The starting design is an antibody Fv set against a DUF6894 domain-containing protein from Methylobacterium. The structures, and every effect on binding described here, come from computer prediction rather than laboratory measurement.

Target: MPQRYFFRLVHAETVIEDPTGVVADDLDQALVEALAAIAELRTEGELPGDAGDWQLEIKDEAGILLSTLHLD

Starting design: VH: EVQLVQSGAEVKKPGESLRISCKGSGYTSDYYTITWVRQMPGKGLEWMGRIYMRNSKTNYSPSFQGHVTISADKSISTAYLQWSSLKASDTAMYYCARANVWNSYLFEYWGQGTLVTVSS VL: DIQMTQSPSSLSASVGDRVTITCRASQSLRYYANWYQQKPGKAPKLLIYAADRLQSGVPSRFSGSGSGTDFTLTISSLQPEDFATYYCQQGSRRPPVTFGQGTKVEIK

HC and LC mark the binder's heavy and light chains, each numbered sequentially rather than by an antibody scheme. In CDR-H3, HC W102 nestles among target residues including F7, L9, I16 and I38. CDR-H2 meets the target's acidic E40, E44 and E46, while the light chain reaches from target R4 to the helix carrying E33.

## Step 1: CDR-H3 and CDR-L2

After HC N103Q + LC R53S, the binder is predicted to hold the target more tightly than the starting design does. HC N103 had no steady contact, but the longer glutamine hydrogen-bonds to target D18 and the G21 backbone. Serine replaces a positive charge beside target R4 with a hydrogen bond. Either could help, and both enter the working design.

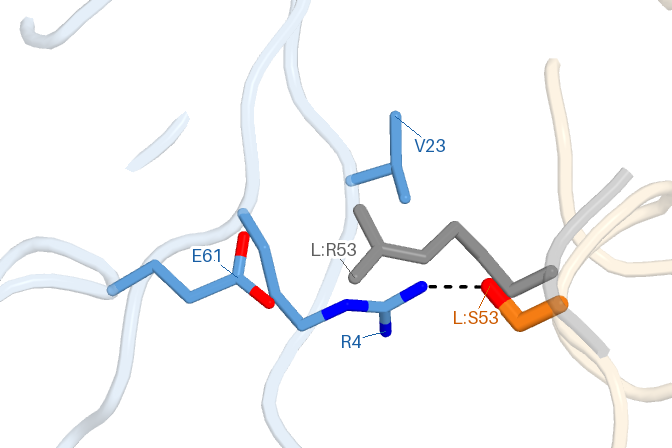
LC R53S near target R4, V23 and E61, with the old side chain gray, the new one orange and target residues blue. Throughout, dashed lines are the polar contacts of just the one model drawn; the text follows the consensus of the predictions, so the two can differ.

## Step 2: Aromatics in CDR-H2

The HC Y52F + HC K57Y variant is predicted to engage the target less strongly than the working design. Phenylalanine keeps the packing on target E44 and E46. Tyrosine, however, gives up the lysine's salt bridge to target E44 and hydrogen bond to the T43 backbone, the likelier cost. Neither is kept.

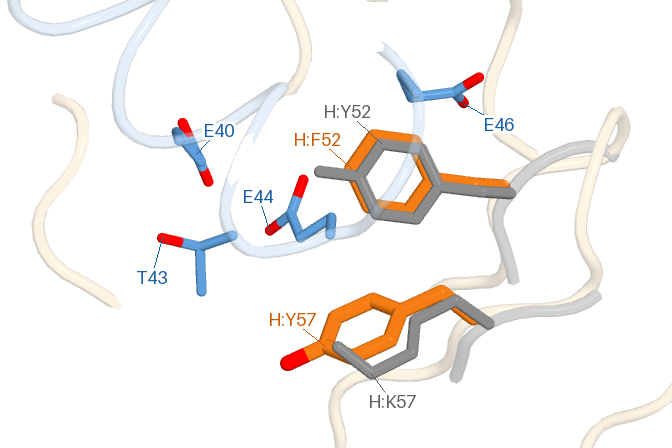
HC Y52F + HC K57Y beside target T43, E44 and E46.

## Step 3: HC position 105

HC Y105R is a predicted improvement on the working design. The tyrosine by now only grazes target E40, whereas arginine forms a salt bridge with it. This lone substitution suggests that the glutamate favors a positive partner here, and it is carried forward.

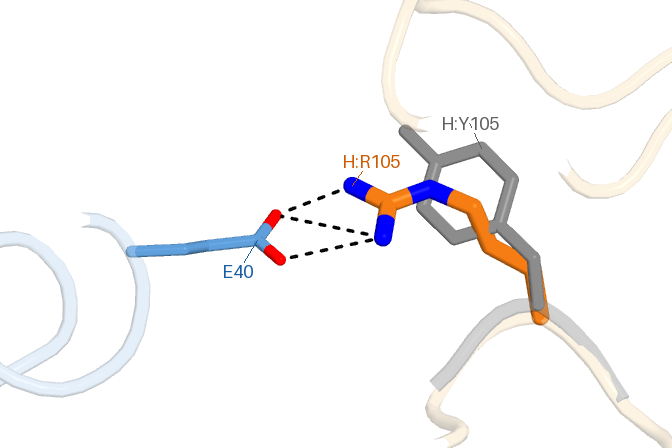
HC Y105R beside target E40.

## Step 4: Isoleucine and glutamate

For HC Y52I + HC R105E, the forecast is a large impairment. Isoleucine still packs on target E44 and E46, but glutamate breaks the salt bridge to E40, and HC R50 and HC R54 lose theirs too. Adding acid near an acidic surface probably hurts, though the lost ring may contribute. Both are dropped.

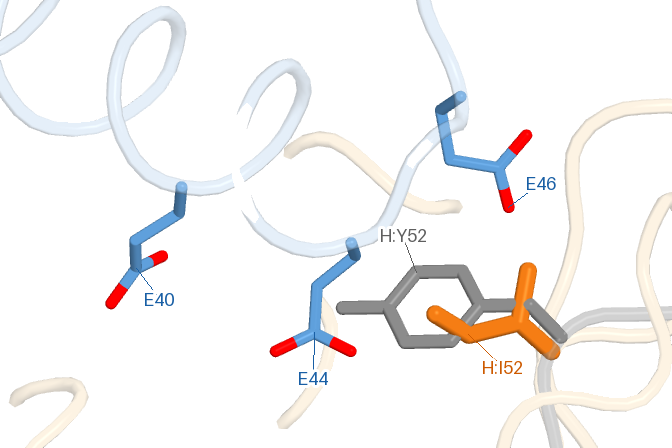
HC Y52I with target E40, E44 and E46.

## Step 5: CDR-H2 and CDR-L2

With HC N55S + LC S53Y, the modelled grip is tighter than the working design's. The asparagine bonded to the backbone of target E44 and G45; the smaller serine keeps the first bond, rests on G45 and adds bonds to E46. Tyrosine trades a hydrogen bond to target R4 for packing on R4 and V23. The combined fit apparently outweighs two lost CDR-H2 salt bridges, and both stay.

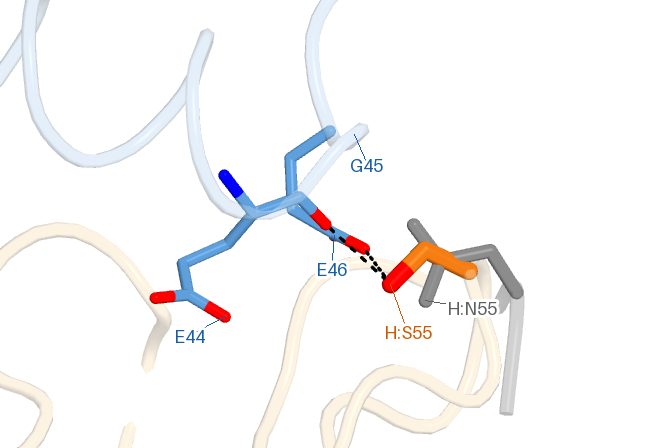
HC N55S against target E44, G45 and E46.

## Step 6: Proline and serine

The HC S104P + LC D52S variant is expected to bind more strongly, and becomes the working design. Direct contacts don't explain why: HC 104 only brushes target E40 and LC 52 has no steady partner, before or after. Proline may stiffen CDR-H3, where HC N100 gains a hydrogen bond to target D18, and removing an aspartate may suit this acidic target.

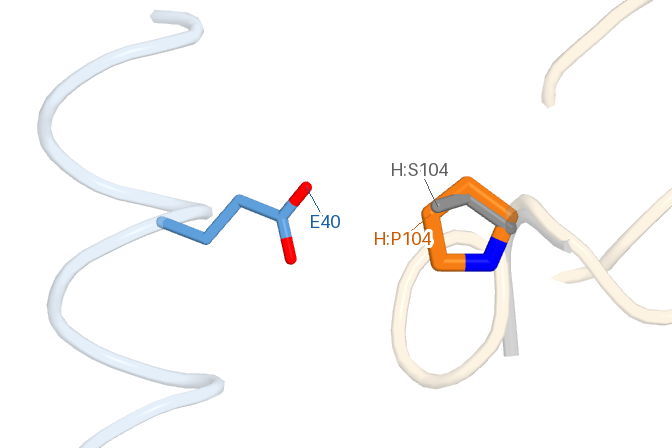
HC S104P near target E40.

## Step 7: Leucine and phenylalanine

HC R50L + LC Y32F brings essentially no predicted change. HC R50 has only a marginal contact with target E40 at this point, and leucine has none. Phenylalanine preserves the packing on target V22 and E33, so the lost hydrogen bond to E33 seems dispensable. The working design stays as it is.

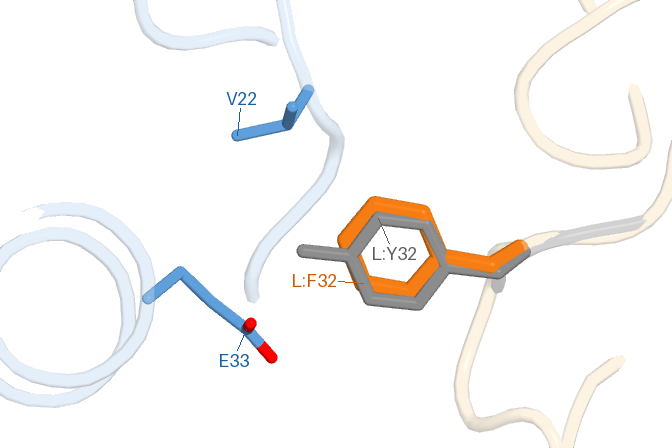
LC Y32F against target V22 and E33.

## Step 8: Adding charges

HC N59K + LC Y49D is a probable impairment in the prediction. Lysine turns a hydrogen bond to target E44 into a salt bridge, and aspartate does likewise at R4 while abandoning T20. Meanwhile HC W102 loses packing on target R8, I16 and L56. The new charge pairs may not repay that disturbance or the cost of shedding water, and neither is kept.

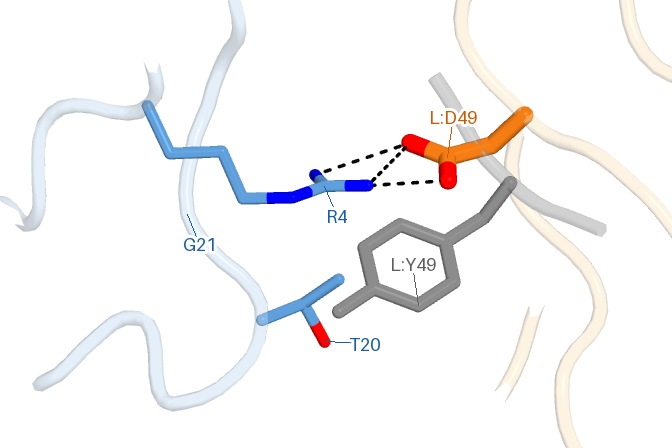
LC Y49D near target R4, T20 and G21.

## Step 9: Two reversions

After HC Q103N + LC Y53R, the computed hold is looser than the working design's. The shorter asparagine loses the glutamine's hydrogen bonds to target D18, T20 and G21. Arginine again puts like charge beside target R4 and forfeits the tyrosine's contacts with V23 and E61. This echoes step 1, and both are discarded.

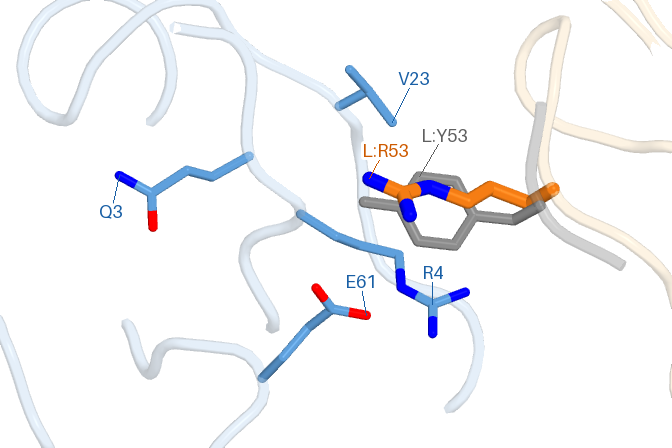
LC Y53R among target R4, V23 and E61.

## Step 10: CDR-H3 and CDR-L1

The HC V101N + LC R30H variant is modelled as a weaker binder than the working design. Asparagine exchanges valine's hydrophobic contact with target L41 for a hydrogen bond to E46. Histidine, shorter and mostly neutral, loses the salt bridge to target E33. Either loss could be responsible, and neither substitution stays.

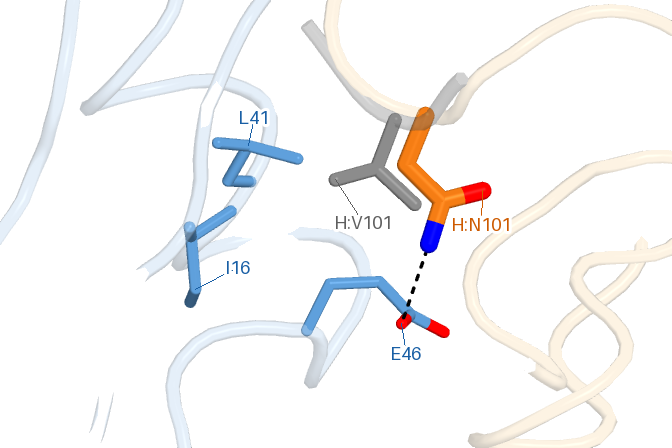
HC V101N near target I16, L41 and E46.

## Step 11: Leucine and alanine

HC R50L + LC Y49A leaves predicted binding about level with the working design, which is retained. HC R50 again has little to lose. Alanine removes the framework tyrosine's hydrogen bonds to target R4 and the T20 backbone, yet no clear penalty appears. A new bond from HC E108 to target T20 may compensate.

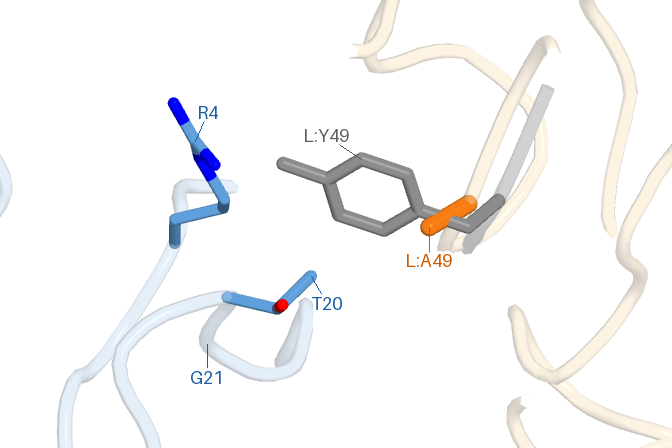
LC Y49A near target R4, T20 and G21.

## Step 12: Hydrophobic side chains

For HC L106F + LC Y53I, the computation points to impaired binding. Phenylalanine sits on target T20 as leucine did. Isoleucine keeps the packing on target R4 and V23 but cannot hydrogen-bond to E61. That missing bond or the extra bulk at HC 106 could be the cause; both substitutions are set aside.

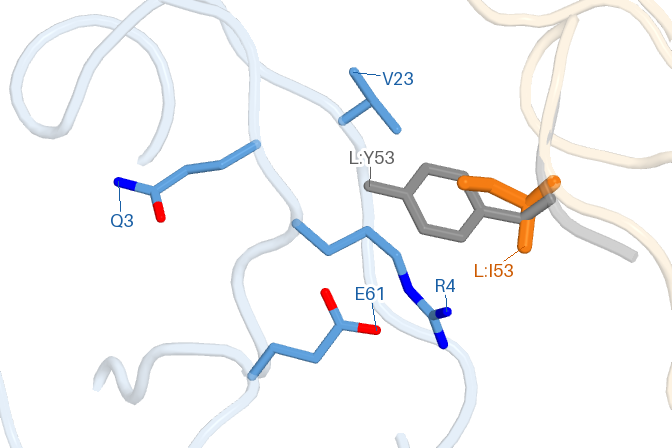
LC Y53I among target R4, V23 and E61.

## Step 13: Basic side chains

With HC E108R + LC R93K, the binder is expected to hold on more loosely than the working design. The new arginine turns a faint contact with target T20 into a hydrogen bond. Lysine retains packing on target A36 but loses the E33 salt bridge and E40 packing, perhaps for want of arginine's broad, flat tip. Neither is adopted.

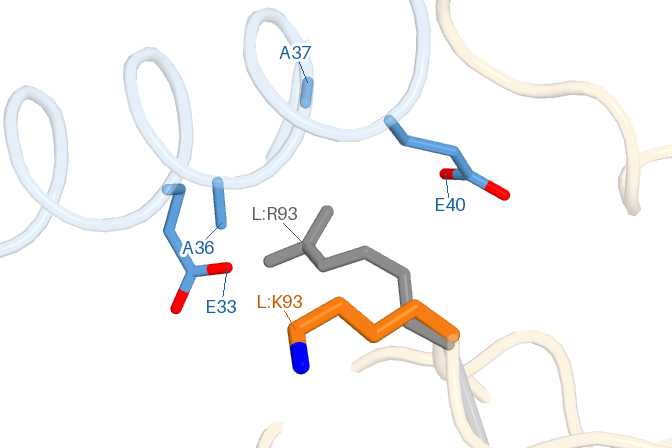
LC R93K along target E33, A36 and E40.

## Step 14: HC position 103

The HC Q103G variant engages the target less strongly in the model, so glutamine stays. Glycine loses the hydrogen bonds to target D18, T20 and G21 and the packing on V22, and neighboring HC N100 and HC W102 also shed contacts. This lone substitution suggests the glutamine both grips the target and steadies its own loop.

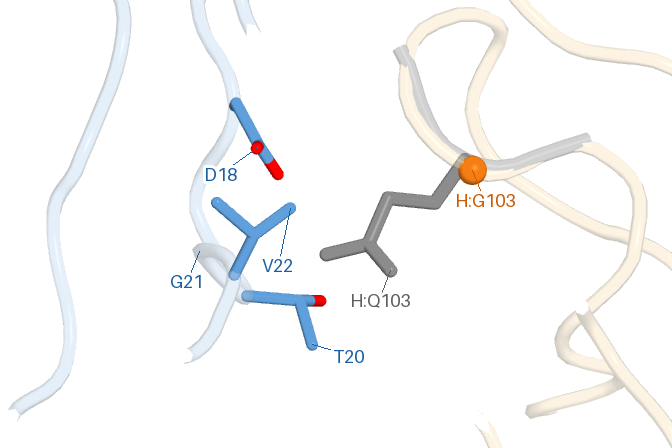
HC Q103G beside target D18, T20, G21 and V22.

## Step 15: Phenylalanine and isoleucine

HC R105F + LC Y31I is a large predicted regression from the working design. Phenylalanine loses the salt bridge to target E40. Isoleucine keeps only target V23, where the tyrosine also covered P2 and hydrogen-bonded to D25. The lost bridge fits step 3, but the damage may be shared, and both are dropped.

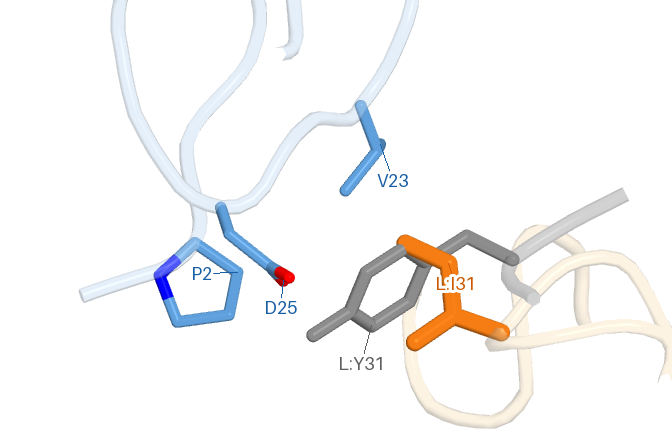
LC Y31I near target P2, V23 and D25.

## Step 16: Aspartate and lysine

For HC Y52D + HC E108K, the forecast is much weaker binding, and neither is kept. Aspartate puts a negative charge where the tyrosine lay against target E44 and E46. Repulsion probably dominates, outweighing the hydrogen bond that lysine gains at target T20.

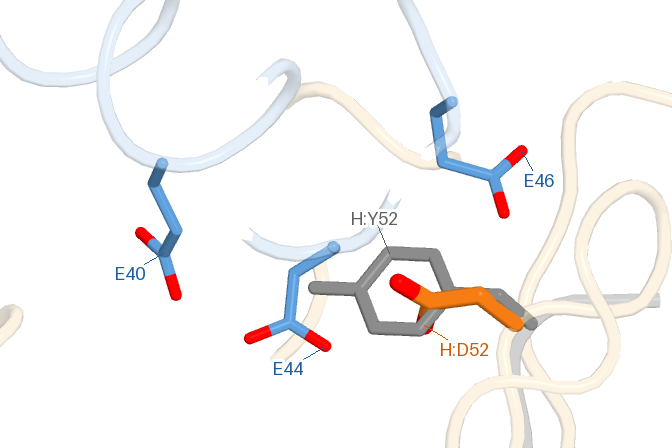
HC Y52D near target E40, E44 and E46.

## The resulting design

The best design is the one from step 6, predicted to bind far better than the start, with a confidently modelled interface. It carries HC N55S + HC N103Q + HC S104P + HC Y105R + LC D52S + LC R53Y.

Final design: VH: EVQLVQSGAEVKKPGESLRISCKGSGYTSDYYTITWVRQMPGKGLEWMGRIYMRSSKTNYSPSFQGHVTISADKSISTAYLQWSSLKASDTAMYYCARANVWQPRLFEYWGQGTLVTVSS VL: DIQMTQSPSSLSASVGDRVTITCRASQSLRYYANWYQQKPGKAPKLLIYAASYLQSGVPSRFSGSGSGTDFTLTISSLQPEDFATYYCQQGSRRPPVTFGQGTKVEIK

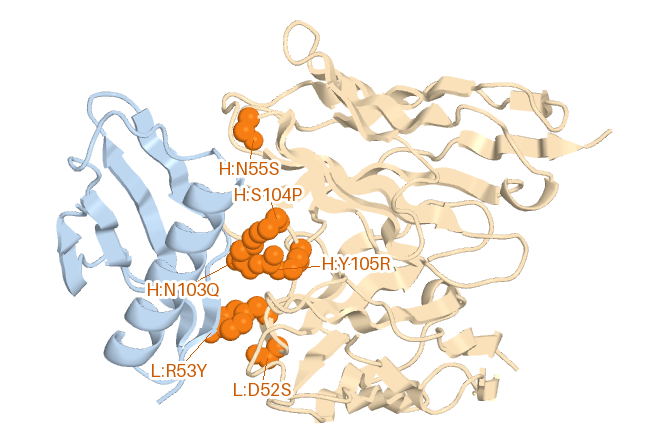
The final complex, with the target pale blue, the binder pale orange and side chains that differ from the start as orange spheres.

## What this target wants

The predictions favor a hydrophobic anchor ringed by well-placed polar contacts. HC W102, never itself varied, supplies the anchor, with HC V101 on target L41. The clearest preferences, each tested alone, are glutamine at HC 103 for target D18, T20 and G21, and arginine at HC 105 for E40.

Evidence from paired substitutions is less certain. It favors tyrosine at HC 52, serine at HC 55 and lysine at HC 57 around target E44 and E46, and arginines at LC 30 and LC 93 for E33. Tyrosines at LC 31 and LC 53 combine packing on target V23 with hydrogen bonds, while proline at HC 104 and serine at LC 52 may help indirectly. HC 50, the LC Y32 hydroxyl and the LC Y49 ring look more forgiving.

The predictions argue against acidic side chains facing target E40, E44 or E46, arginine beside target R4, and shortening HC Q103. An added salt bridge is no guarantee of a gain, especially when existing packing is lost along the way.